User: The target is the molybdopterin synthase sulfur carrier subunit from Opitutae.

Target sequence: MQITFRYTSQLATAAGAAEEMVEVENGSSLVDLLRDLAAKHDTDFSKFVVDKDGNVAPTLVVAVNGSQVSFEELVSLDKDSEVMLITPMSGG

Starting nanobody, numbered sequentially like the target: QVQLQESGGGLVQPGGSLRLSCAASGSIFDIEKRGWYRQPPGKQREWVATIMNGLMRDYADSVKGRFAISRDNAKNTVYLQMNDLKPEDTAVYYCNAEGEGGDSWGQGTQVTVSS

Backbone model:
């Protein structure tokens, strides 16, 4: 299935694009996808997505198909989805 | 160190298919991502496809829908299934592995698409 990652502000600059389409397995864990995404990019990007232990960065806001998600429970994707990554620190 | 060996190249007619293999040996546990690159005659090496440890896959626009990257962890081997081949796909194909120990490259396998 295809996932479209959409980036704002600092992430878009670091990725060199406002969006990125990738192919993933049905039922993929959102956390695992974010780890793969971070490993695919350089440190200027990955520092906003994961911490040093590979956990989702606490300042990252993630929306799947327009709905914000929480990482307190497992989030899995089973269809083509848009995943927006938002770094809310740019106003500060 | 990681050693990579490509195989599966050859001569094929337009519209045909080939499956490339890239077997890895050595310090394979440090690998974070694997991929395929190609060098067309007289041109620079260009990226084709990448597969991450979590199985996220990405492709160059020119091969999307025609090529599929996959891996078999039991054999430490990455594959590139190439379908609907075109003369423009003619190149030496190199596999690559990136990780904590740096980048490793195979010696390449020739793919020729000609009528």

Reply: Every structure and binding effect discussed here is predicted, and none is an experimental measurement.

User: What does Arg57→Pro do in the binder's CDR2?

Reply: Predicted affinity falls sharply. Arg57 forms a salt bridge with target Glu25 and a backbone-to-backbone hydrogen bond with target Glu23, and the variant has no reliable pose. Proline lacks both a charge and a backbone NH, so it may disrupt both interactions.

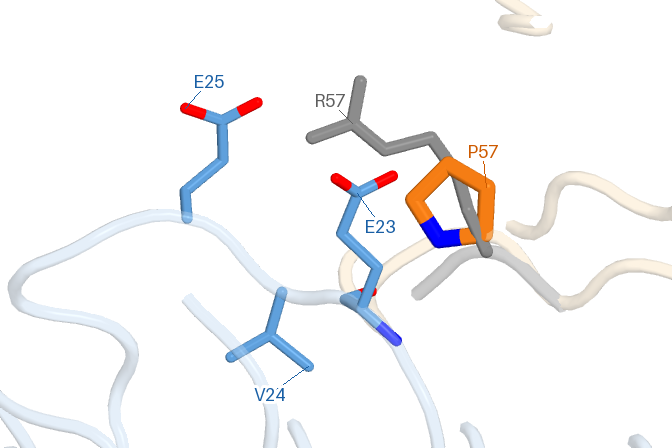
Arg57→Pro laid onto the earlier pose, with the old side chain gray, the new one orange, and target Glu23, Val24 and Glu25 blue. Here and below, any dashes link polar atoms that lie close in one sampled model; the discussion ignores those that don't recur across predictions.

User: And Gly54→Lys, in the same loop?

Reply: Computed binding goes far down. The backbone of Gly54 hydrogen-bonds to Asp36 on the target's helix. With lysine there, the binder cannot be placed confidently, so a positive charge near that acid is apparently not enough.

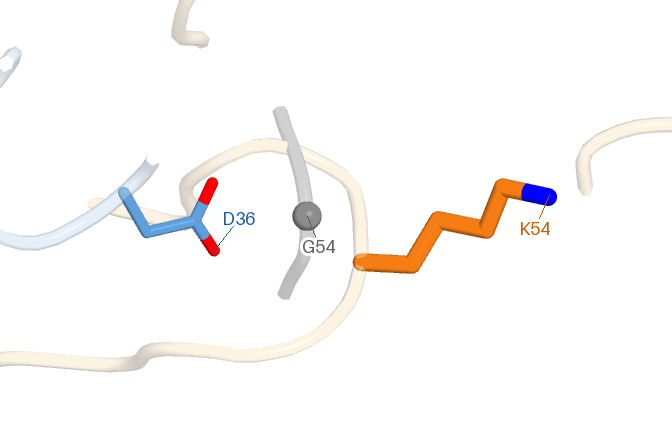
Gly54→Lys with target Asp36.

User: How does Arg57→Phe fare?

Reply: Predicted affinity falls, and the pose becomes uncertain. Phenylalanine retains a backbone NH that could pair with target Glu23, but cannot form a salt bridge with Glu25, which suggests that the charge matters.

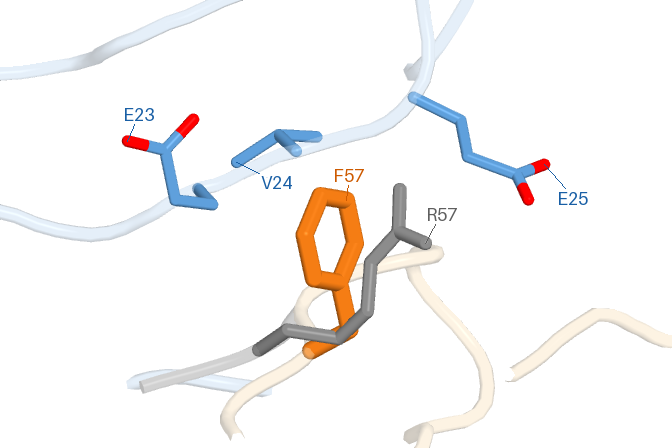
Arg57→Phe with target Glu23, Val24 and Glu25.

User: What about Gly54→Leu?

Reply: Computed binding drops steeply. No dependable pose remains to show what becomes of the hydrogen bond to target Asp36. A branched, purely nonpolar side chain may fit poorly against this charged part of the helix.

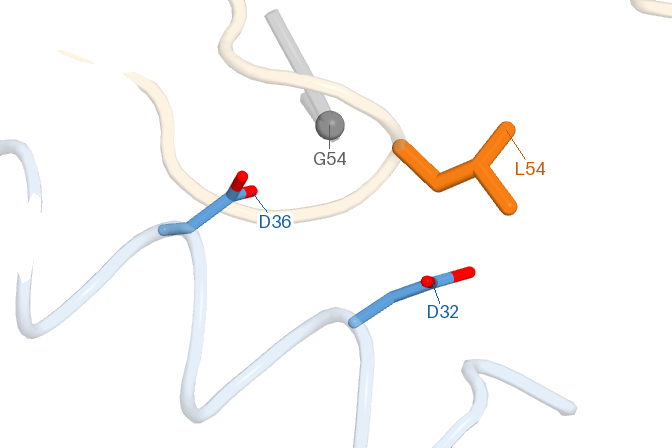
Gly54→Leu with target Asp32 and Asp36.

User: What follows from Met52→His, also in CDR2?

Reply: A large fall in predicted affinity. Met52 rests against Asp36, Ala39 and Lys40 of the target's helix, whereas the histidine variant finds no convincing placement. A rigid, polar ring probably cannot follow that surface as flexible methionine does.

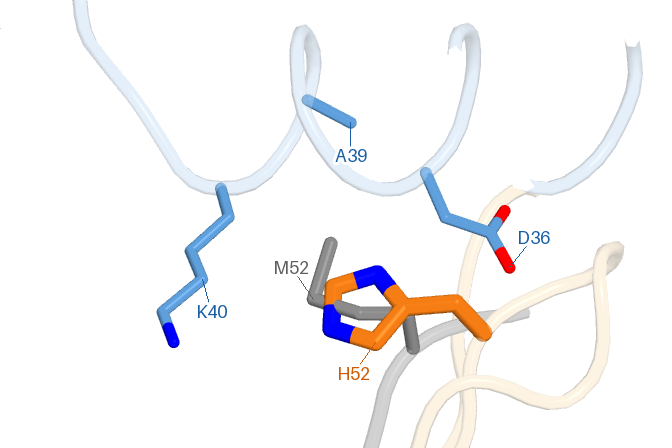
Met52→His with target Asp36, Ala39 and Lys40.

User: And Leu55→Lys?

Reply: Predicted affinity rises, and this variant becomes the incumbent. Leu55 makes a backbone hydrogen bond to target Asp36, while Lys55 only grazes Glu23, Glu25 and Asp36. Such light contacts hardly explain the gain, though a positive charge plausibly suits these acidic neighbors.

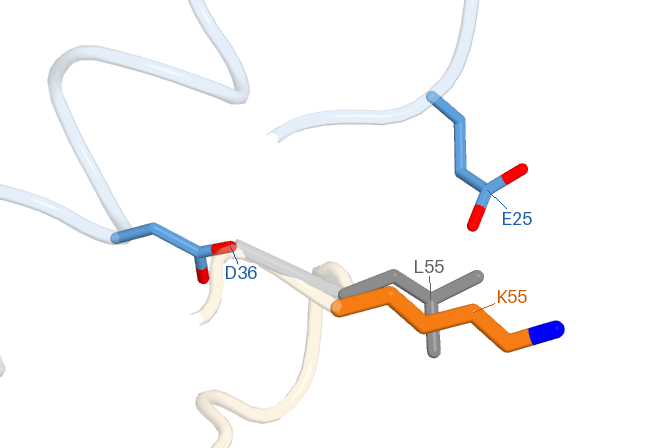
Leu55→Lys with target Glu25 and Asp36.

User: With Lys55 in place, what does Lys33→Asn do in CDR1?

Reply: Computed binding goes down heavily. The binder's Lys33 hydrogen-bonds to the backbone of target Lys40, and the variant has no trustworthy pose. Asparagine is neutral and may be too short to reach.

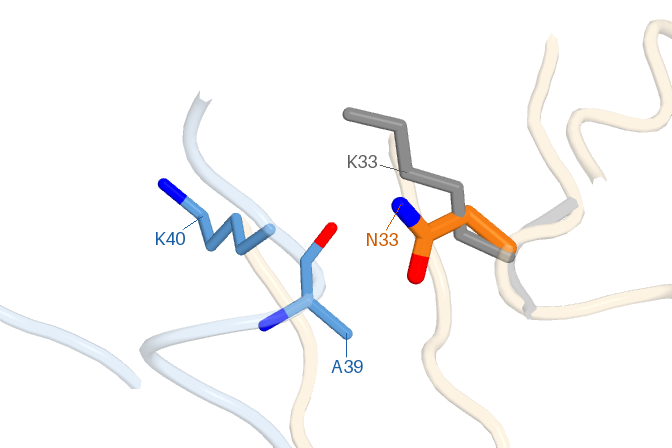
Lys33→Asn laid onto the earlier pose, with target Ala39 and Lys40.

User: How about Met52→Tyr?

Reply: Predicted affinity falls. Tyrosine still lies against target Asp36, Ala39 and Lys40, but its neighbors shift. The binder's Lys55 gains a backbone hydrogen bond to Asp36, while its Lys33 loses the bond to Lys40. Binder Met56 picks up Lys40 but leaves target Phe5 and Leu33, so the ring seems to draw it away from hydrophobic partners.

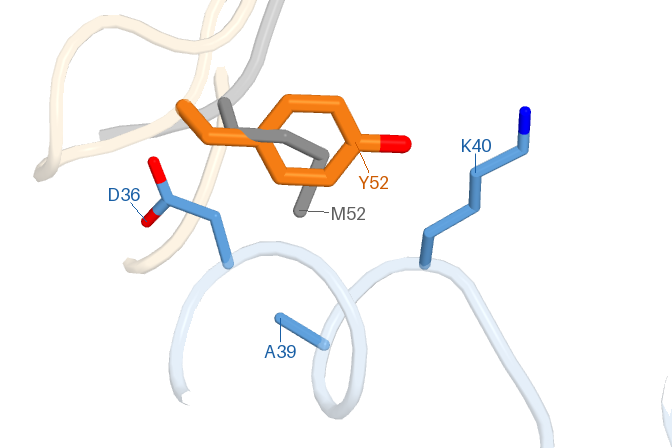
Met52→Tyr with target Asp36, Ala39 and Lys40.

User: What happens with Asp58→Val in CDR2?

Reply: Computed binding goes down by a wide margin, with no secure pose. Asp58 sits near the like-charged target Glu20, but also packs against target Lys40 and forms a salt bridge with it. Valine removes both repulsion and attraction, and the attraction appears to matter more.

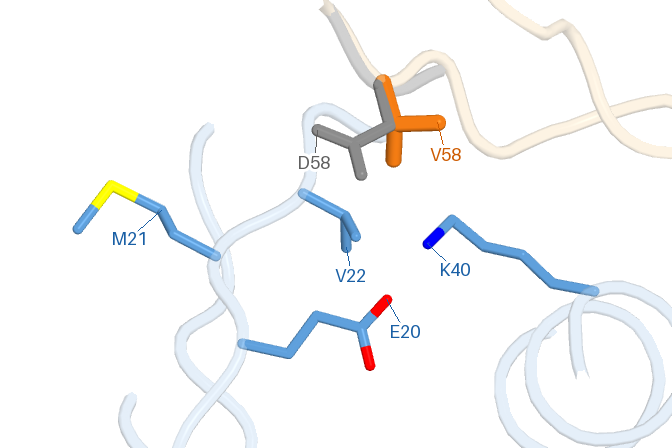
Asp58→Val laid onto the earlier pose, with target Glu20, Met21, Val22 and Lys40.

User: And Arg57→Asp?

Reply: Predicted affinity falls a long way, and the binder's placement is unresolved. The replacement trades the salt bridge with target Glu25 for a negative charge that Glu23 and Glu25 would probably repel.

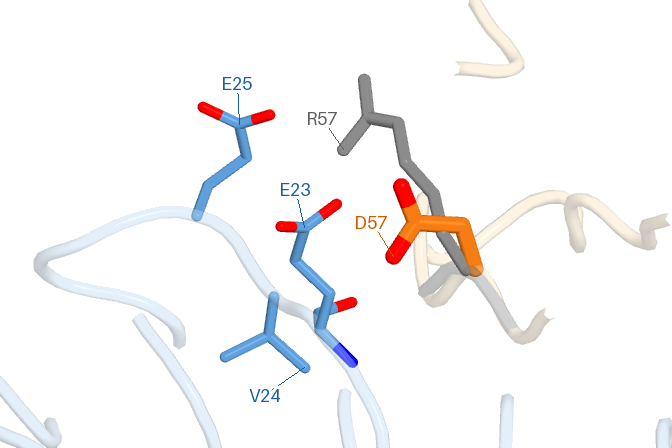
Arg57→Asp laid onto the earlier pose, with target Glu23, Val24 and Glu25.

User: What does Met52→Phe give?

Reply: Computed binding goes down. The ring keeps methionine's partners, and as with tyrosine, binder Lys55 bonds to Asp36 while Met56 exchanges target Phe5 and Leu33 for Lys40. The hydrogen bond from binder Lys33 moves from the backbone of Lys40 to that of Ala39. This points to ring bulk, more than tyrosine's hydroxyl, as the problem.

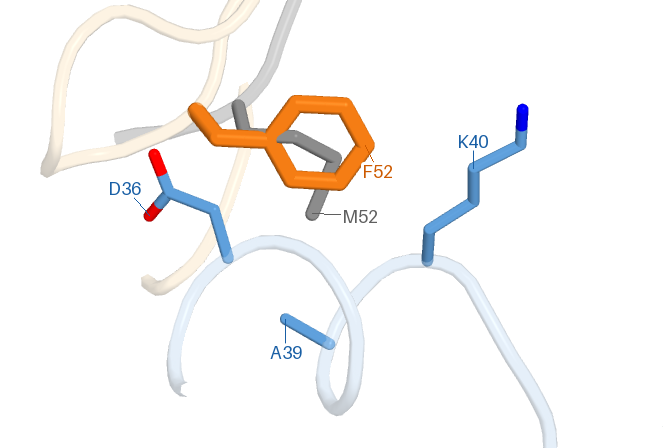
Met52→Phe with target Asp36, Ala39 and Lys40.

User: How does Lys33→Arg compare with the incumbent?

Reply: Its predicted affinity is far lower. Arginine keeps the hydrogen bond to the backbone of target Lys40 and also reaches that of Ala39, and binder Lys55 gains a backbone bond to Asp36. These contacts do not account for the loss.

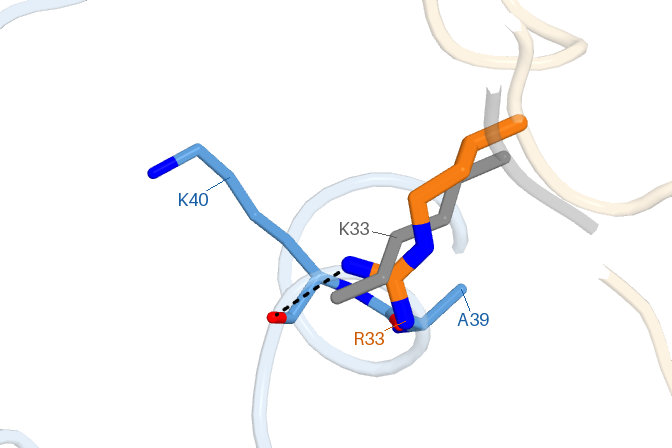
Lys33→Arg with target Ala39 and Lys40.

User: What about Met56→Asn, in CDR2?

Reply: Computed binding goes down drastically, leaving no credible pose. Met56 reaches between the target's strands (Phe5, Val22, Val24) and helix (Leu33, Asp36, Leu37), and its backbone hydrogen-bonds to Asp36. A short polar amide is probably a poor match for this largely hydrophobic pocket.

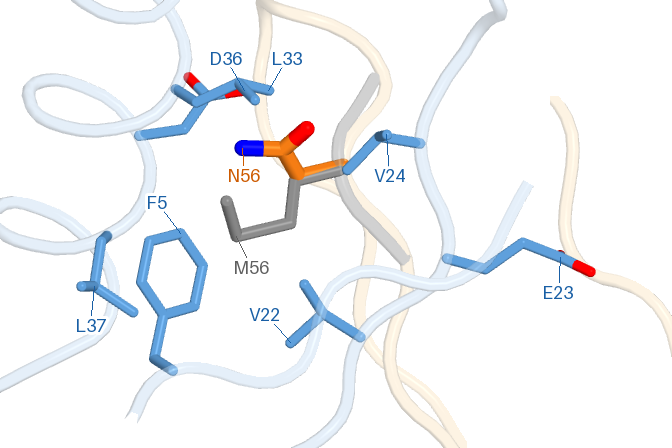
Met56→Asn laid onto the earlier pose, with target Phe5, Val22, Glu23, Val24, Leu33, Asp36 and Leu37.

User: And Met56→Leu?

Reply: Predicted affinity again falls sharply, and the pose is in doubt. Leucine is hydrophobic but shorter and branched, so the pocket seems to select for methionine's slender shape as well.

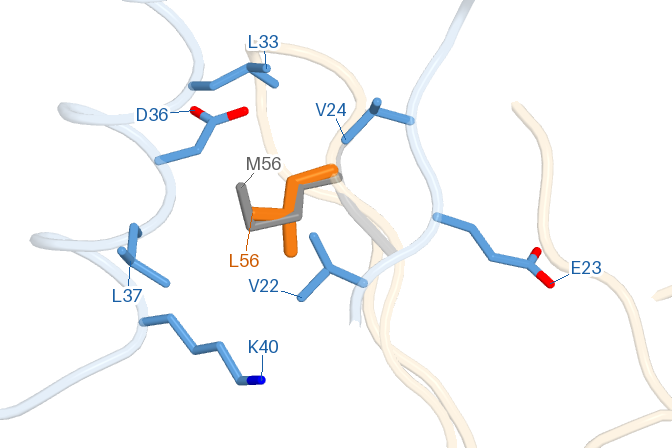
Met56→Leu with target Val22, Glu23, Val24, Leu33, Asp36, Leu37 and Lys40.

User: What comes of Gly54→Tyr?

Reply: Computed binding goes up, making this the new incumbent. Tyr54 keeps glycine's backbone hydrogen bond to target Asp36 and packs against Asp32, Arg35 and Asp36. The binder's Asn53 and Lys55 gain backbone bonds to Asp36, and its Arg57 now packs against Glu23. A flat ring with a polar tip may cover this helix face better than lysine or leucine, although those were tested before Lys55 was present.

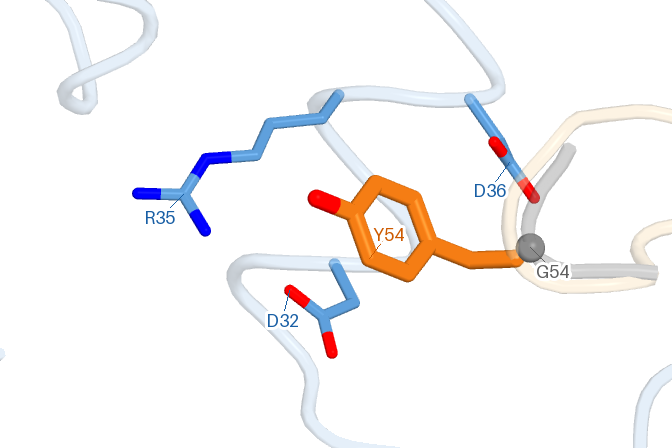
Gly54→Tyr with target Asp32, Arg35 and Asp36.

User: With Tyr54 and Lys55 carried forward, what does Met56→Val do?

Reply: Predicted affinity falls. Valine retains the backbone bond to target Asp36 and touches Val22, Leu33 and Asp36, but loses Phe5, Val24 and Leu37. It is probably too short to fill the pocket.

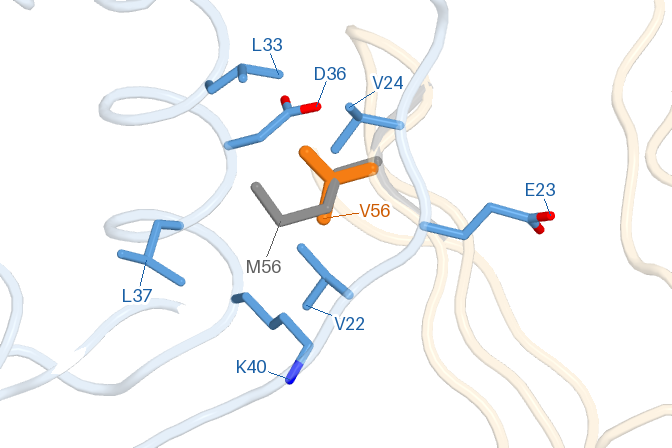
Met56→Val with target Val22, Glu23, Val24, Leu33, Asp36, Leu37 and Lys40.

User: And Asn53→Lys in CDR2?

Reply: Computed binding stays about level, so the incumbent stands. Both residues bond to target Asp36 through their backbone, which may explain why the side chain matters little. The binder's Glu32 also settles against target Ala39, without evident benefit.

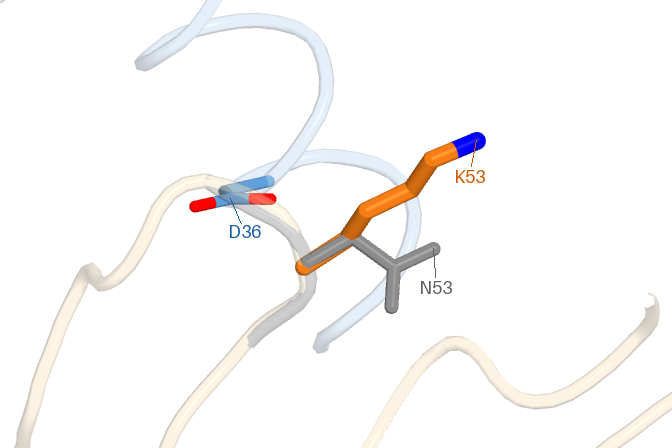
Asn53→Lys with target Asp36.

User: What about the binder's Glu32→Lys, in CDR1?

Reply: Predicted affinity is essentially unchanged, and the replacement is not kept. Either side chain only brushes target Ala39, so the position is probably too peripheral for its charge to count.

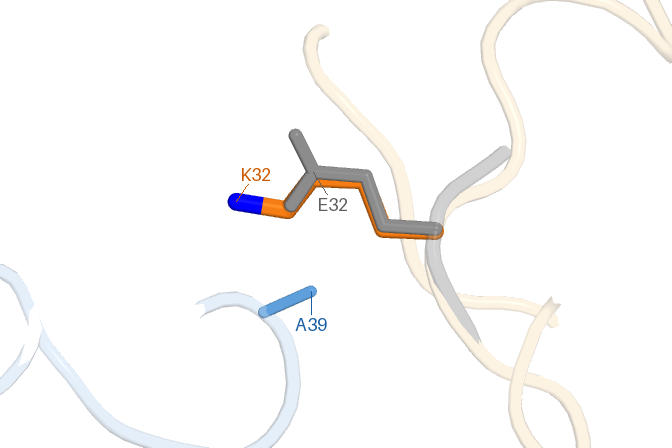
Glu32→Lys with target Ala39.

User: How does Met52→Tyr fare alongside Tyr54?

Reply: Computed binding goes down here too. Tyr52 retains methionine's partners, but binder Met56 loses target Phe5 and gains Lys40, and binder Lys33 switches its bond from Lys40 to Ala39. The binder's Asp58 escapes the nearby charge of target Glu20, which apparently does not make up for the poorer pocket fit.

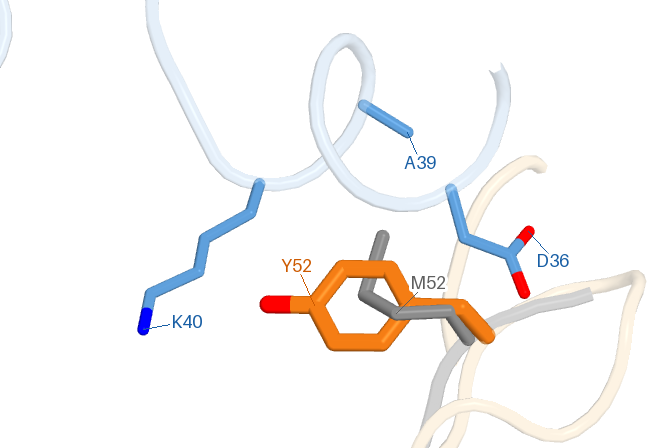
Met52→Tyr with target Asp36, Ala39 and Lys40.

User: Which design is best overall?

Reply: The one carrying Leu55→Lys and Gly54→Tyr. Its predicted affinity is far above that of the starting design, though the interface is modelled with only moderate confidence. In it, Lys55 packs against target Glu25 and makes a backbone hydrogen bond to Asp36.

Final sequence: QVQLQESGGGLVQPGGSLRLSCAASGSIFDIEKRGWYRQPPGKQREWVATIMNYKMRDYADSVKGRFAISRDNAKNTVYLQMNDLKPEDTAVYYCNAEGEGGDSWGQGTQVTVSS

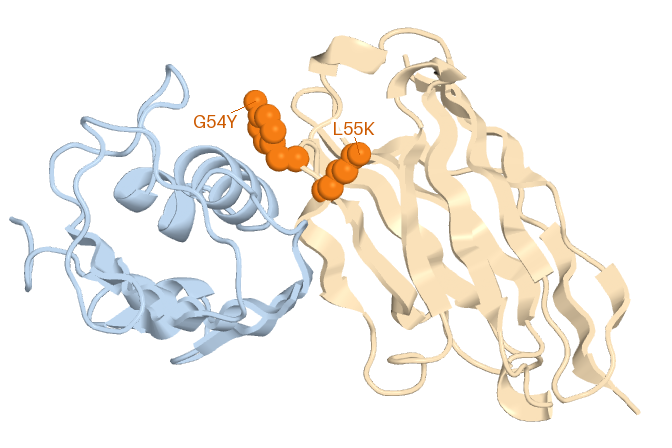
The whole final complex, with the target pale blue, the binder pale orange, and side chains that differ from the start as orange spheres.

User: What does this target want from a binder?

Reply: The predictions favor an interface carried by CDR2. Methionine's long, unbranched side chain suits binder position 56, in the pocket between strands and helix, and position 52, along the helix. The backbone of binder residues 53 to 56 hydrogen-bonds to target Asp36, with tyrosine at 54 covering the helix beside it.

Around that core, the predictions favor the binder's Lys55 and Arg57 facing target Glu23 and Glu25, and its Asp58 and Lys33 engaging target Lys40. Binder Tyr59 hydrogen-bonds to Glu23 but is untested, while positions 32 and 53 tolerate lysine without gain.

The binder replacements they disfavor are rings at 52, shorter or branched side chains at 56, lysine or leucine at 54, loss of the native charge at 57 or 58, and asparagine or even arginine at 33.